# Reshaping an antibody interface against ThiS

The target is the bacterial sulfur carrier protein ThiS: MSSPERITVDVNGRPVEVPPGAPVPDVLHAAGIPADRKGIAVALDGAVVPRSQWAETQVDPGAVLEVVTATQGG

The starting antibody Fv, with VH and VL each numbered sequentially, is: VH: EVQLVESGGGLVQPGGSLRLSCAASGFTISDYYMHWVRQAPGKGLEWVASIYAGSGDTYYADSVKGRFTISADTSKNTAYLQMNSLRAEDTAVYYCARDYRKSGGDYAMDYWGQGTLVTVSS VL: DIQMTQSPSSLSASVGDRVTITCRASQSIGRALAWYQQKPGKAPKLLIYSASKLQSGVPSRFSGSRSGTDFTLTISSLQPEDFATYYCQQGLSFDEIQLTFGQGTKVEIK

In silico complex, binder last:
């Protein structure tokens, strides 16, 4: 994906570059996190974003995404 | 005006079964997540099960999976907890509670019933 | 699983004291944390949701805050009716719901 401009967002403390207006799934992909993986919760700037709203939720420059993975079996 | 009334608690032998009811008034149960939370005597709160009554999606704590079934009857505005294969460690007051959100996000329980006691003893 | 570690397990304080209770999540939960008050023989009562939002009807002396995975409930001026046990609860939204309460903090009035 190519764009004349990119923004930086923080994903679990690591800087990630994405196009302006990237939705949550694209940010997860850029961070190496498969968006179709089950057991993932996301908070954008501290507010939990339900999976049903990920595709329509866009990030701004400097956004902080907290991605939490549920531990299976232990 | 929101009220939740649990019923169906009692004394039961290990291995027995019991069905708890949570009658809701002042809101439409199909719009909310409903939770069961238990508290053993002198102990803290433990989440047991949740249902989104509108879709029937259900969720269980590991300690009760395979033994307990949460359900809802939207025509009666009532949630249920069927408890099978009961054990002594299931002895607790069982509360039903409504989640404050109509849609997903974070979960918190804004209204609680007064609880019903389940005692599992020989 | 997300573990909630609550401290202290109990405390004694005088009317008028500022009281703080802490809950730490074993991993990030965003602001998905609730605080409850429970008096003996009664159901829990929601005080704070979304880490810092005050539930309707709850006195303004109660407040909540977040710093990373540390969450604090503060009672700015303890009143006699605040004798109770307080619980935190993580409420993070997954595909699968797995809710966890802290162990509780018993607040005793001197």
């Amino acid at each position: 994906m190519s764009s004349p401009e990119r923004i930086t967002v923080d994903v679990n403390g690591r800087p990630v570059e994405v196009p302006p207006g990237a939705p949550v799934p694209d940010v997860l992909h850029a961070a190496g996190i498969p968006a179709d993986r089950k057991g993932i919760a996301v908070a954008l700037d501290g507010a939990v974003v339900p999976r049903s709203q990920w595709a329509e939720t866009q990030v701004d420059p400097g956004a902080v995404l907290e991605v939490v993975t549920a531990t299976q079996g232990g | 005006e929101v009220q939740l009334v649990e019923s169906g608690g009692g004394l039961v032998q290990p291995g027995g079964s019991l069905r708890l009811s949570c009658a809701a008034s002042g809101f439409t149960i199909s719009d909310y997540y409903m939770h069961w939370v238990r508290q053993a005597p002198g102990k803290g709160l433990e989440w047991v099960a949740s249902i989104y009554a509108g879709s029937g999606d259900t969720y269980y704590a590991d300690s009760v999976k395979g033994r307990f079934t949460i359900s809802a009857d939207t025509s009666k505005n009532t949630a249920y907890l069927q408890m099978n294969s009961l054990r002594a460690e299931d002895t607790a007051v069982y509360y039903c509670a409504r989640d404050y959100r109509k849609s997903g996000g974070d979960y918190a329980m804004d209204y609680w019933g007064q609880g019903t006691l389940v005692t599992v003893s020989s | 699983d997300i573990q909630m570690t609550q401290s202290p397990s109990s405390l004694s304080a005088s009317v008028g004291d500022r009281v703080t209770i802490t809950c730490r999540a074993s991993q990030s939960i965003g602001r998905a944390l609730a605080w409850y008050q429970q008096k003996p023989g009664k159901a829990p009562k929601l005080l704070i949701y979304s880490a810092s939002k005050l539930q309707s009807g709850v006195p303004s002396r109660f407040s909540g805050s977040r710093s990373g995975t540390d969450f604090t409930l503060t009672i700015s001026s303890l009143q006699p009716e605040d004798f109770a046990t307080y619980y935190c609860q993580q409420g993070l939204s997954f595909d699968e719901i797995q809710l966890t309460f802290g162990q509780g903090t018993k607040v005793e009035i001197k």

All structures and binding effects described here are computed predictions, and none is an experimental finding.

## The VL loops and the target's strands

Design 1 puts isoleucine in place of VL Ser28, phenylalanine in place of VL Leu92 and tyrosine in place of VL Phe94. Its predicted grip on the target is looser than that of the parent sequence, the best design so far.

In the parent, VL Ser28 in CDR-L1 hydrogen-bonds to target Glu66. In CDR-L3, Leu92 rests on target Ala41, Val48 and Val68, while Phe94 covers target Gly39 to Ala41 and Val68 to Ala70. The variant has no reliable pose, so a lost hydrogen bond or crowded packing is only a possible cause.

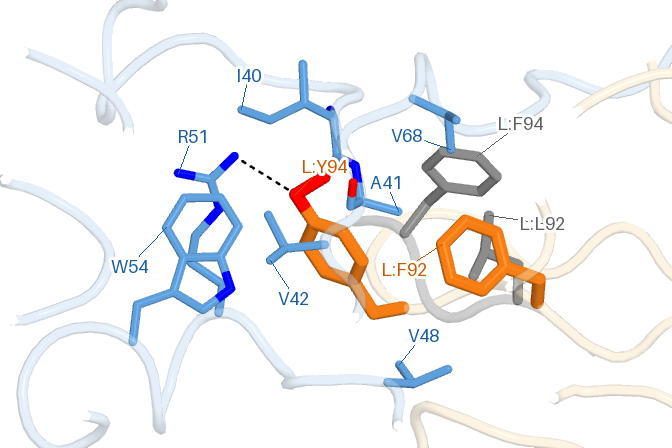
Tyrosine in place of VL Phe94 and phenylalanine in place of VL Leu92, old side chains gray and new orange, near target Ile40, Ala41 and Val68 in blue. Throughout, dashed lines are the polar contacts of just the one model drawn; the discussion ignores those that don't recur across predictions.

Design 2 has histidine in place of VL Ser28, methionine for VL Ile29, phenylalanine for VL Ser93 and glutamine for VL Asp95. Modeling suggests a large loss of affinity. VL Asp95 normally lies against target Lys38, hydrogen-bonds to the Gly39 backbone and forms a salt bridge with Arg51. The new contacts are uncertain, but neutral glutamine cannot supply that charge pair.

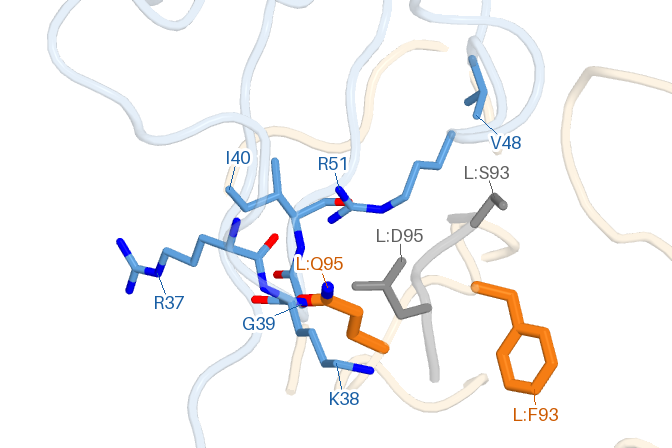
Glutamine for VL Asp95 and phenylalanine for VL Ser93, overlaid on the parent pose near target Lys38, Gly39 and Arg51.

With histidine in place of VL Gly30, asparagine for VL Arg31, tyrosine for VL Ser93 and glutamine for VL Asp95, binding in design 3 is expected to be greatly reduced. The parent's VL Arg31 hydrogen-bonds to the backbone of target Asp45 and Gly46. No dependable complex emerges, perhaps because two polar anchors change together.

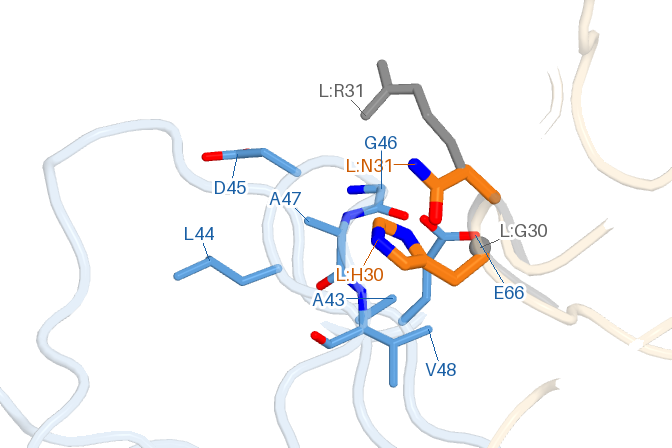
Histidine for VL Gly30 and asparagine for VL Arg31, overlaid on the parent pose near target Asp45, Gly46 and Glu66.

Design 4 carries proline in place of VH Gly105, glutamate for VL Leu92, glycine for VL Ser93 and isoleucine for VL Phe94. Its computed affinity comes out far behind the parent's. Its placement is unresolved, although burying a carboxylate where leucine meets the target's alanine and valines would likely be costly.

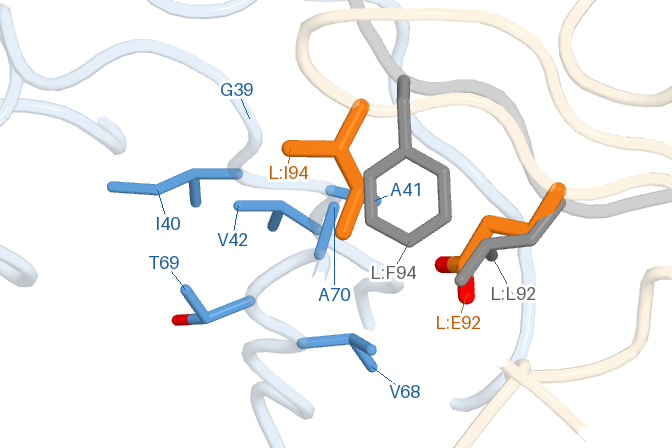
Isoleucine for VL Phe94 and glutamate for VL Leu92, overlaid on the parent pose near target Ile40, Ala41 and Val68.

Design 5, with arginine in place of VL Gly30 and tyrosine in place of VL Phe94, has a much looser predicted grip. VL Gly30 only grazes target Ala43, Gly46 and Glu66. Both replacements bring polar groups toward a largely nonpolar surface, but without a trustworthy pose neither can be singled out.

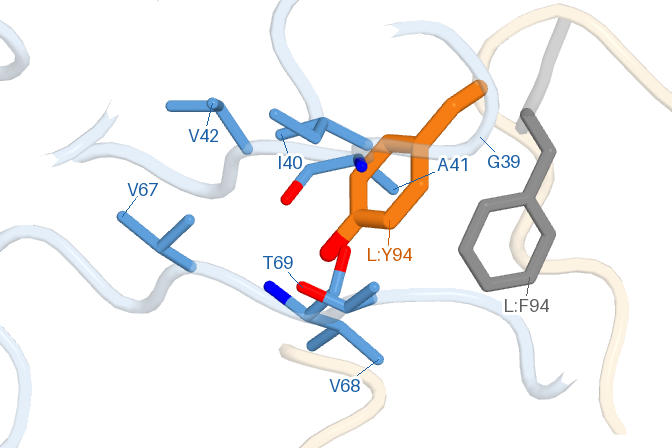
Tyrosine for VL Phe94, overlaid on the parent pose near target Gly39, Ala41 and Val68.

## CDR-H3 and the surface around target Val48

Design 6 places threonine at VH Ser103 and glutamate at VH Asp106. Modeling suggests that the binder gains affinity, and this becomes the parent sequence.

VH Thr103 brushes target Pro50 and Gln53, where serine has no lasting contact. The longer VH Glu106 settles against target Val48, which aspartate only skims. The binder also shifts: VH Arg101 and VL Gln27 gain hydrogen bonds to the backbone of target Val48 and Thr71, respectively. In exchange, VL Gln27 leaves target Val68, VL Ser28 loses its bond to target Glu66, and VL Arg31 loses its backbone bond to target Gly46. The benefit may come from this whole rearrangement.

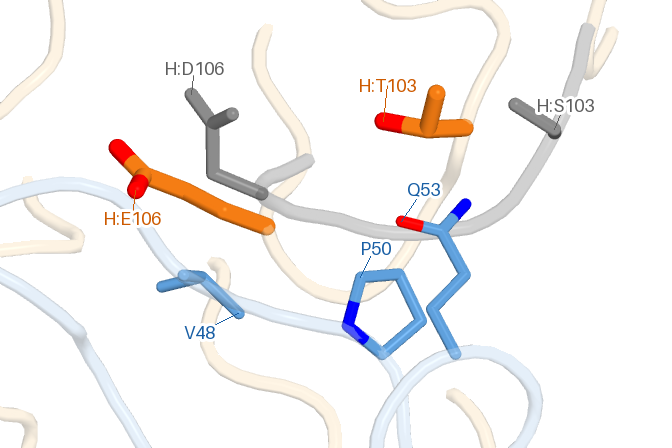
Glutamate for VH Asp106 and threonine for VH Ser103, with target Val48, Pro50 and Gln53.

With phenylalanine in place of VH Thr103, histidine for VL Gln27 and methionine for VL Leu92, design 7 is predicted to bind far more weakly. The parent's VL Gln27 hydrogen-bonds to target Thr71, and VL Leu92 contacts target Ala41 and Val68. Either fit could suffer, though the model cannot place the variant reliably.

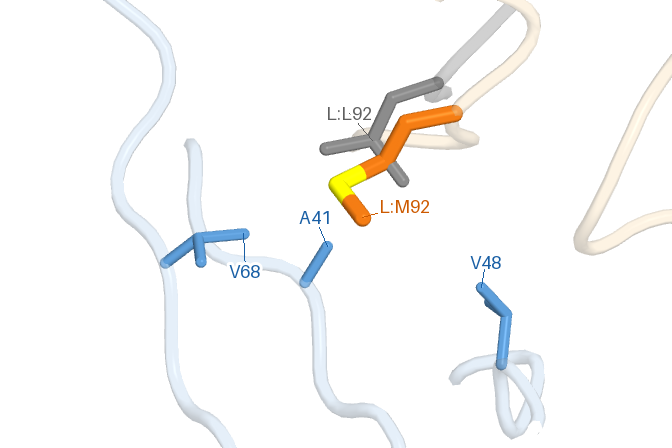
Methionine for VL Leu92, with target Ala41, Val48 and Val68.

Design 8 has tyrosine in place of VH Gly105, glycine for VH Glu106, tryptophan for VL Gly30 and glutamate for VL Phe94. Its modeled affinity falls far behind the parent's, with no clear pose. Plausibly, it suffers from removing the side chain on target Val48 and trading a broad aromatic contact for a charge.

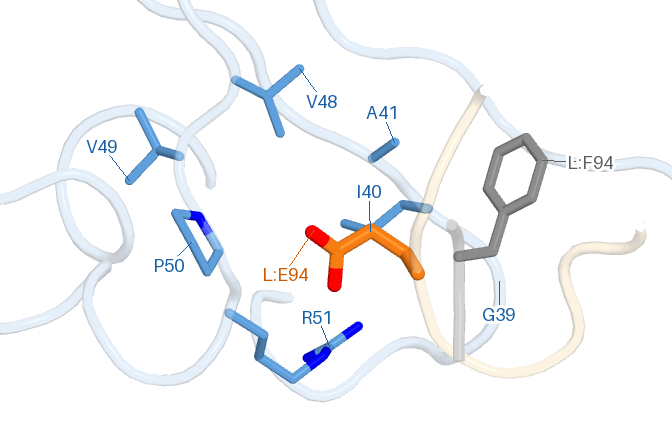
Glutamate for VL Phe94, with target Ile40, Ala41 and Arg51.

Design 9 uses tyrosine in place of VH Arg101, lysine for VL Arg31, histidine for VL Phe94 and threonine for VL Asp95. Its predicted grip is far looser. VL Phe94 and Asp95 jointly hold target Lys38 to Ala41, so changing both may release that stretch, although the new geometry is unknown.

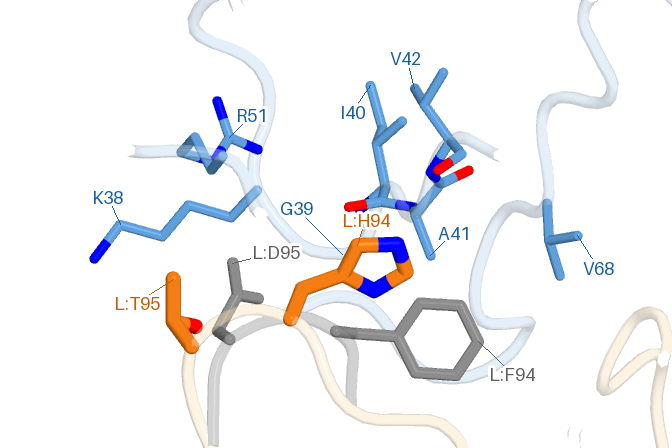
Histidine for VL Phe94 and threonine for VL Asp95, overlaid on the parent pose near target Lys38, Gly39 and Arg51.

## CDR-L1 and its neighboring loops

Design 10 introduces glycine in place of VH Asp110, leucine in place of VL Gly30 and serine in place of VL Gln98. Modeling suggests a large gain in affinity, and all three pass into the parent sequence.

Where glycine hardly reaches target Glu66 and Val68, VL Leu30 nestles against both, along with target Ala41, Val42 and Ala43. VL Ser28 picks up target Val68, while VL Leu92 exchanges it for Val48. A branched hydrocarbon burying surface across two strands is the likeliest explanation. The other two positions make no stable target contact before or after, but could contribute indirectly.

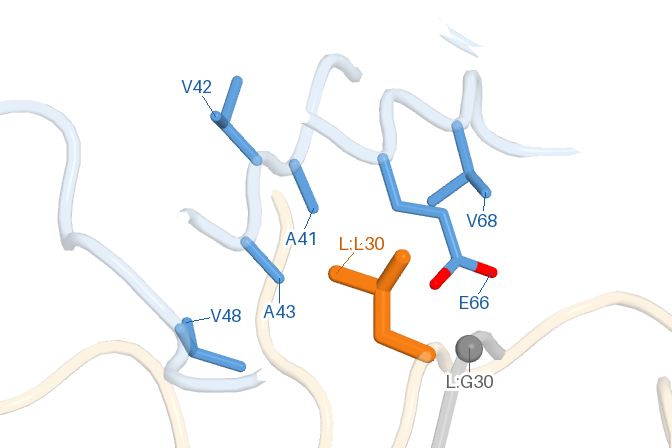
Leucine for VL Gly30, with target Ala41, Val42, Ala43, Glu66 and Val68.

With glutamate in place of VH Gly105, serine for VL Gln27, methionine for VL Leu30 and tryptophan for VL Asp95, binding in design 11 is expected to drop sharply. No convincing pose is found. The replacements may disturb the leucine's fit as well as hydrogen bonds to target Thr71 and Gly39.

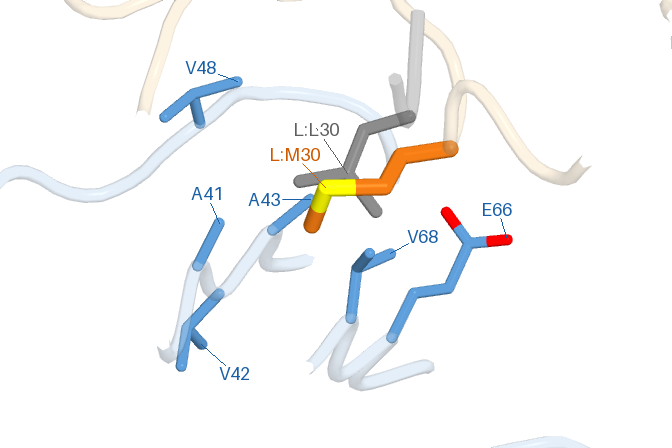
Methionine for VL Leu30, with target Ala41, Ala43 and Val68.

Design 12 has glutamate in place of VH Gly104 and histidine in place of VL Phe94. Its computed affinity trails the parent's by a wide margin. VH Glu104 firms up glycine's faint contact with target Pro50 and hydrogen-bonds to target Ser52. However, VL His94 lacks phenylalanine's contacts with target Val68 and Thr69, and VL Leu92 loses target Val48. The smaller, more polar ring may cost more than the added hydrogen bond returns.

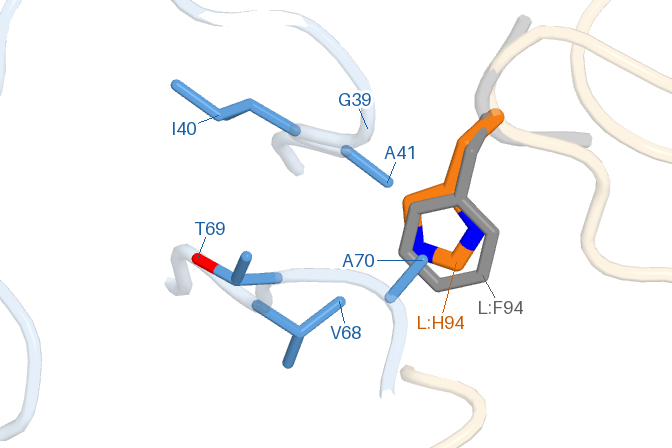
Histidine for VL Phe94, with target Ile40, Ala41, Val68 and Thr69.

Design 13 takes lysine in place of VH Thr103, glutamine for VL Arg31, asparagine for VL Leu92 and histidine for VL Ser93. Its modeled grip is much looser. Although VL Gln31 adds a hydrogen bond to the target Gly46 backbone, VL Asn92 gives up target Val48 and scarcely meets Ala41, and VL Phe94 loses target Ile40. Thinner hydrophobic packing is the probable cause.

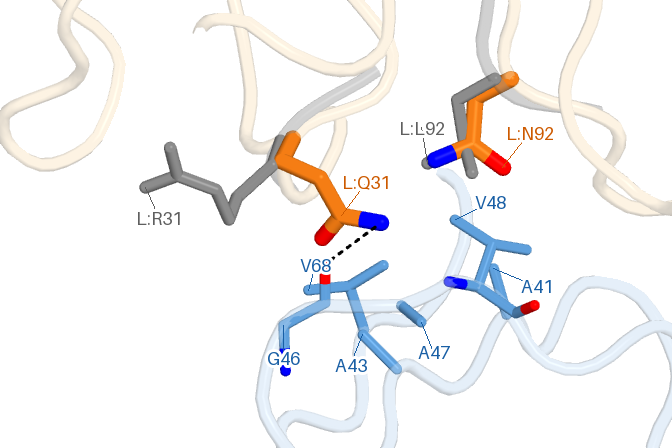
Glutamine for VL Arg31 and asparagine for VL Leu92, with target Ala41, Gly46 and Val48.

Design 14 combines serine in place of VH Arg101, phenylalanine for VL Leu30, aspartate for VL Glu96 and threonine for VL Ser98. Modeling suggests that the binder loses affinity. VL Phe30 keeps leucine's partners and adds target Val67, VL Gln27 bonds to the target Thr69 backbone, and VL Asp95 pairs with target Arg51. Yet VL Ser28 leaves target Val68, and the salt bridge from framework VL Arg66 to target Glu66 breaks. These mixed changes do not clearly explain the result.

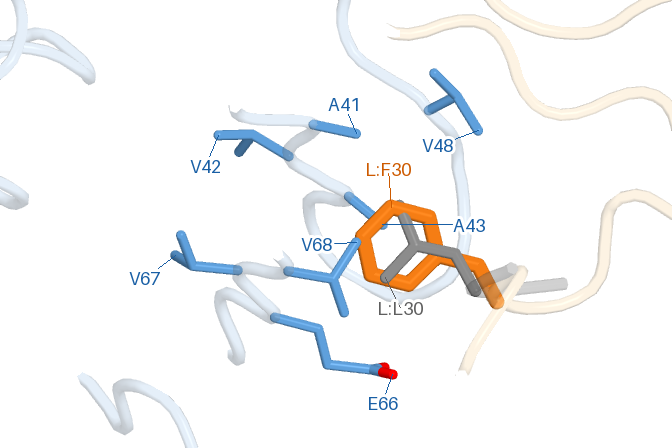
Phenylalanine for VL Leu30, with target Ala41, Glu66, Val67 and Val68.

## CDR-H3 and the edge of the target helix

With leucine in place of VH Tyr100, serine for VH Arg101, aspartate for VH Glu106 and serine for VH Ala108, binding in design 15 is predicted to be enhanced. It becomes the parent sequence.

The restored VH Asp106 lies on target Val48 as glutamate does, and the other three new residues have no persistent target contact. The gains appear across the Fv, where VL Leu30 reaches target Val48 and VL Asp95 regains its salt bridge to target Arg51. This suggests an indirect effect of CDR-H3 on how the binder sits.

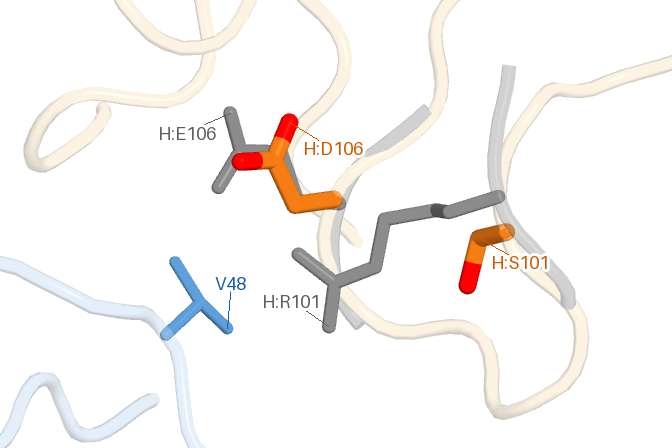
Aspartate for VH Glu106 and serine for VH Arg101, with target Val48.

Design 16 has isoleucine in place of VH Gly104 and glutamate in place of VL Ser28. Its predicted affinity comes out far behind the parent's. VL Glu28 still meets target Val68, but VH Ile104 finds no steady partner and the binder shifts. A new salt bridge from VL Arg31 to target Glu66 apparently cannot offset packing lost by VH Thr103, VH Asp106 and VL Leu30 on target Gln53, Val48 and Ala41, respectively.

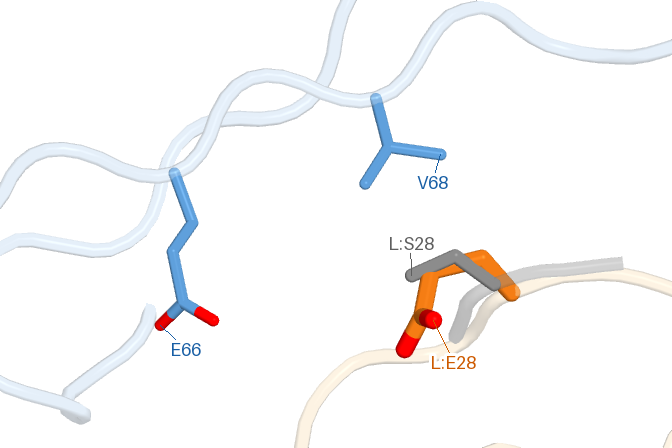
Glutamate for VL Ser28, with target Glu66 and Val68.

Design 17, with leucine in place of VH Gly104, histidine for VH Gly105 and arginine for VL Leu92, has a far looser computed grip and no settled pose. The parent's glycines skirt target Pro50 and may permit a turn that other residues resist. Arginine would also bring charge to leucine's nonpolar site on target Ala41 and Val48.

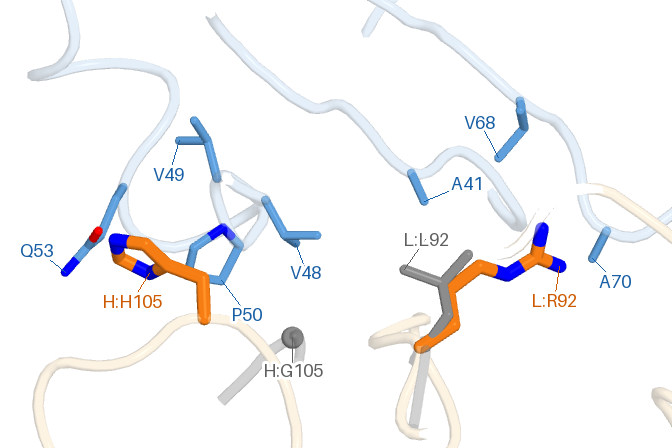
Histidine for VH Gly105 and arginine for VL Leu92, overlaid on the parent pose near target Ala41, Val48 and Pro50.

Design 18 puts arginine in place of both VH Leu100 and VH Thr103. Modeling suggests a steep loss of affinity. VH position 100 stays out of steady contact, while VH Arg103 swaps threonine's packing on target Gln53 for a salt bridge with target Glu56. VH Asp106 loses target Val48 and VL Leu30 loses target Ala41 and Val42, so the outlying charge pair seems a poor trade.

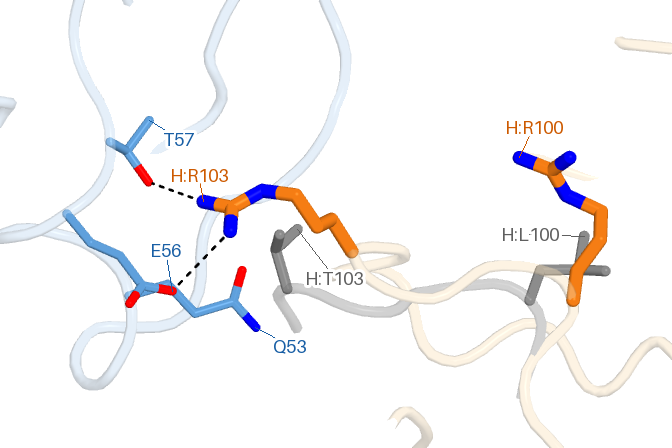
Arginine for VH Thr103 and VH Leu100, with the parent overlaid on the new pose near target Gln53, Glu56 and Thr57.

## The interface as a whole

Design 15 is the best overall, with a confidently modeled interface and predicted binding far stronger than at the start: VH: EVQLVESGGGLVQPGGSLRLSCAASGFTISDYYMHWVRQAPGKGLEWVASIYAGSGDTYYADSVKGRFTISADTSKNTAYLQMNSLRAEDTAVYYCARDLSKTGGDYSMGYWGQGTLVTVSS VL: DIQMTQSPSSLSASVGDRVTITCRASQSILRALAWYQQKPGKAPKLLIYSASKLQSGVPSRFSGSRSGTDFTLTISSLQPEDFATYYCQQGLSFDEISLTFGQGTKVEIK

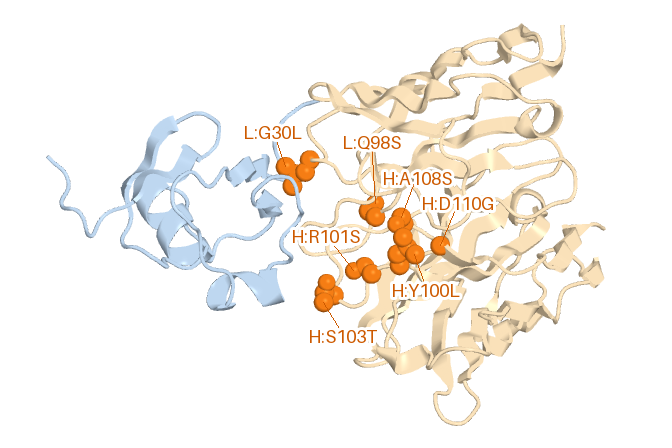
The final complex, with the target pale blue, the binder pale orange and side chains that differ from the start as orange spheres.

The predictions favor hydrophobic cover over target Ala41, Val48 and Val68, supplied by leucine at VL 30 and 92 and phenylalanine at VL 94. Around it, they favor two charge pairs: VL Asp95 with target Arg51, and VL Arg66 with target Glu66. Compact VL Ser28, VH Thr103 and VH Asp106 rest on target Val68, Gln53 and Val48, respectively, while VL Arg31 lies against target Gly46.

Every design changes several residues, so single-position preferences remain inferences. With that caution, the predictions argue against polar or charged replacements at VL 92 and 94, removing the acid at VL 95, replacing the glycines at VH 104 and 105, and gaining a peripheral polar contact at the expense of central packing.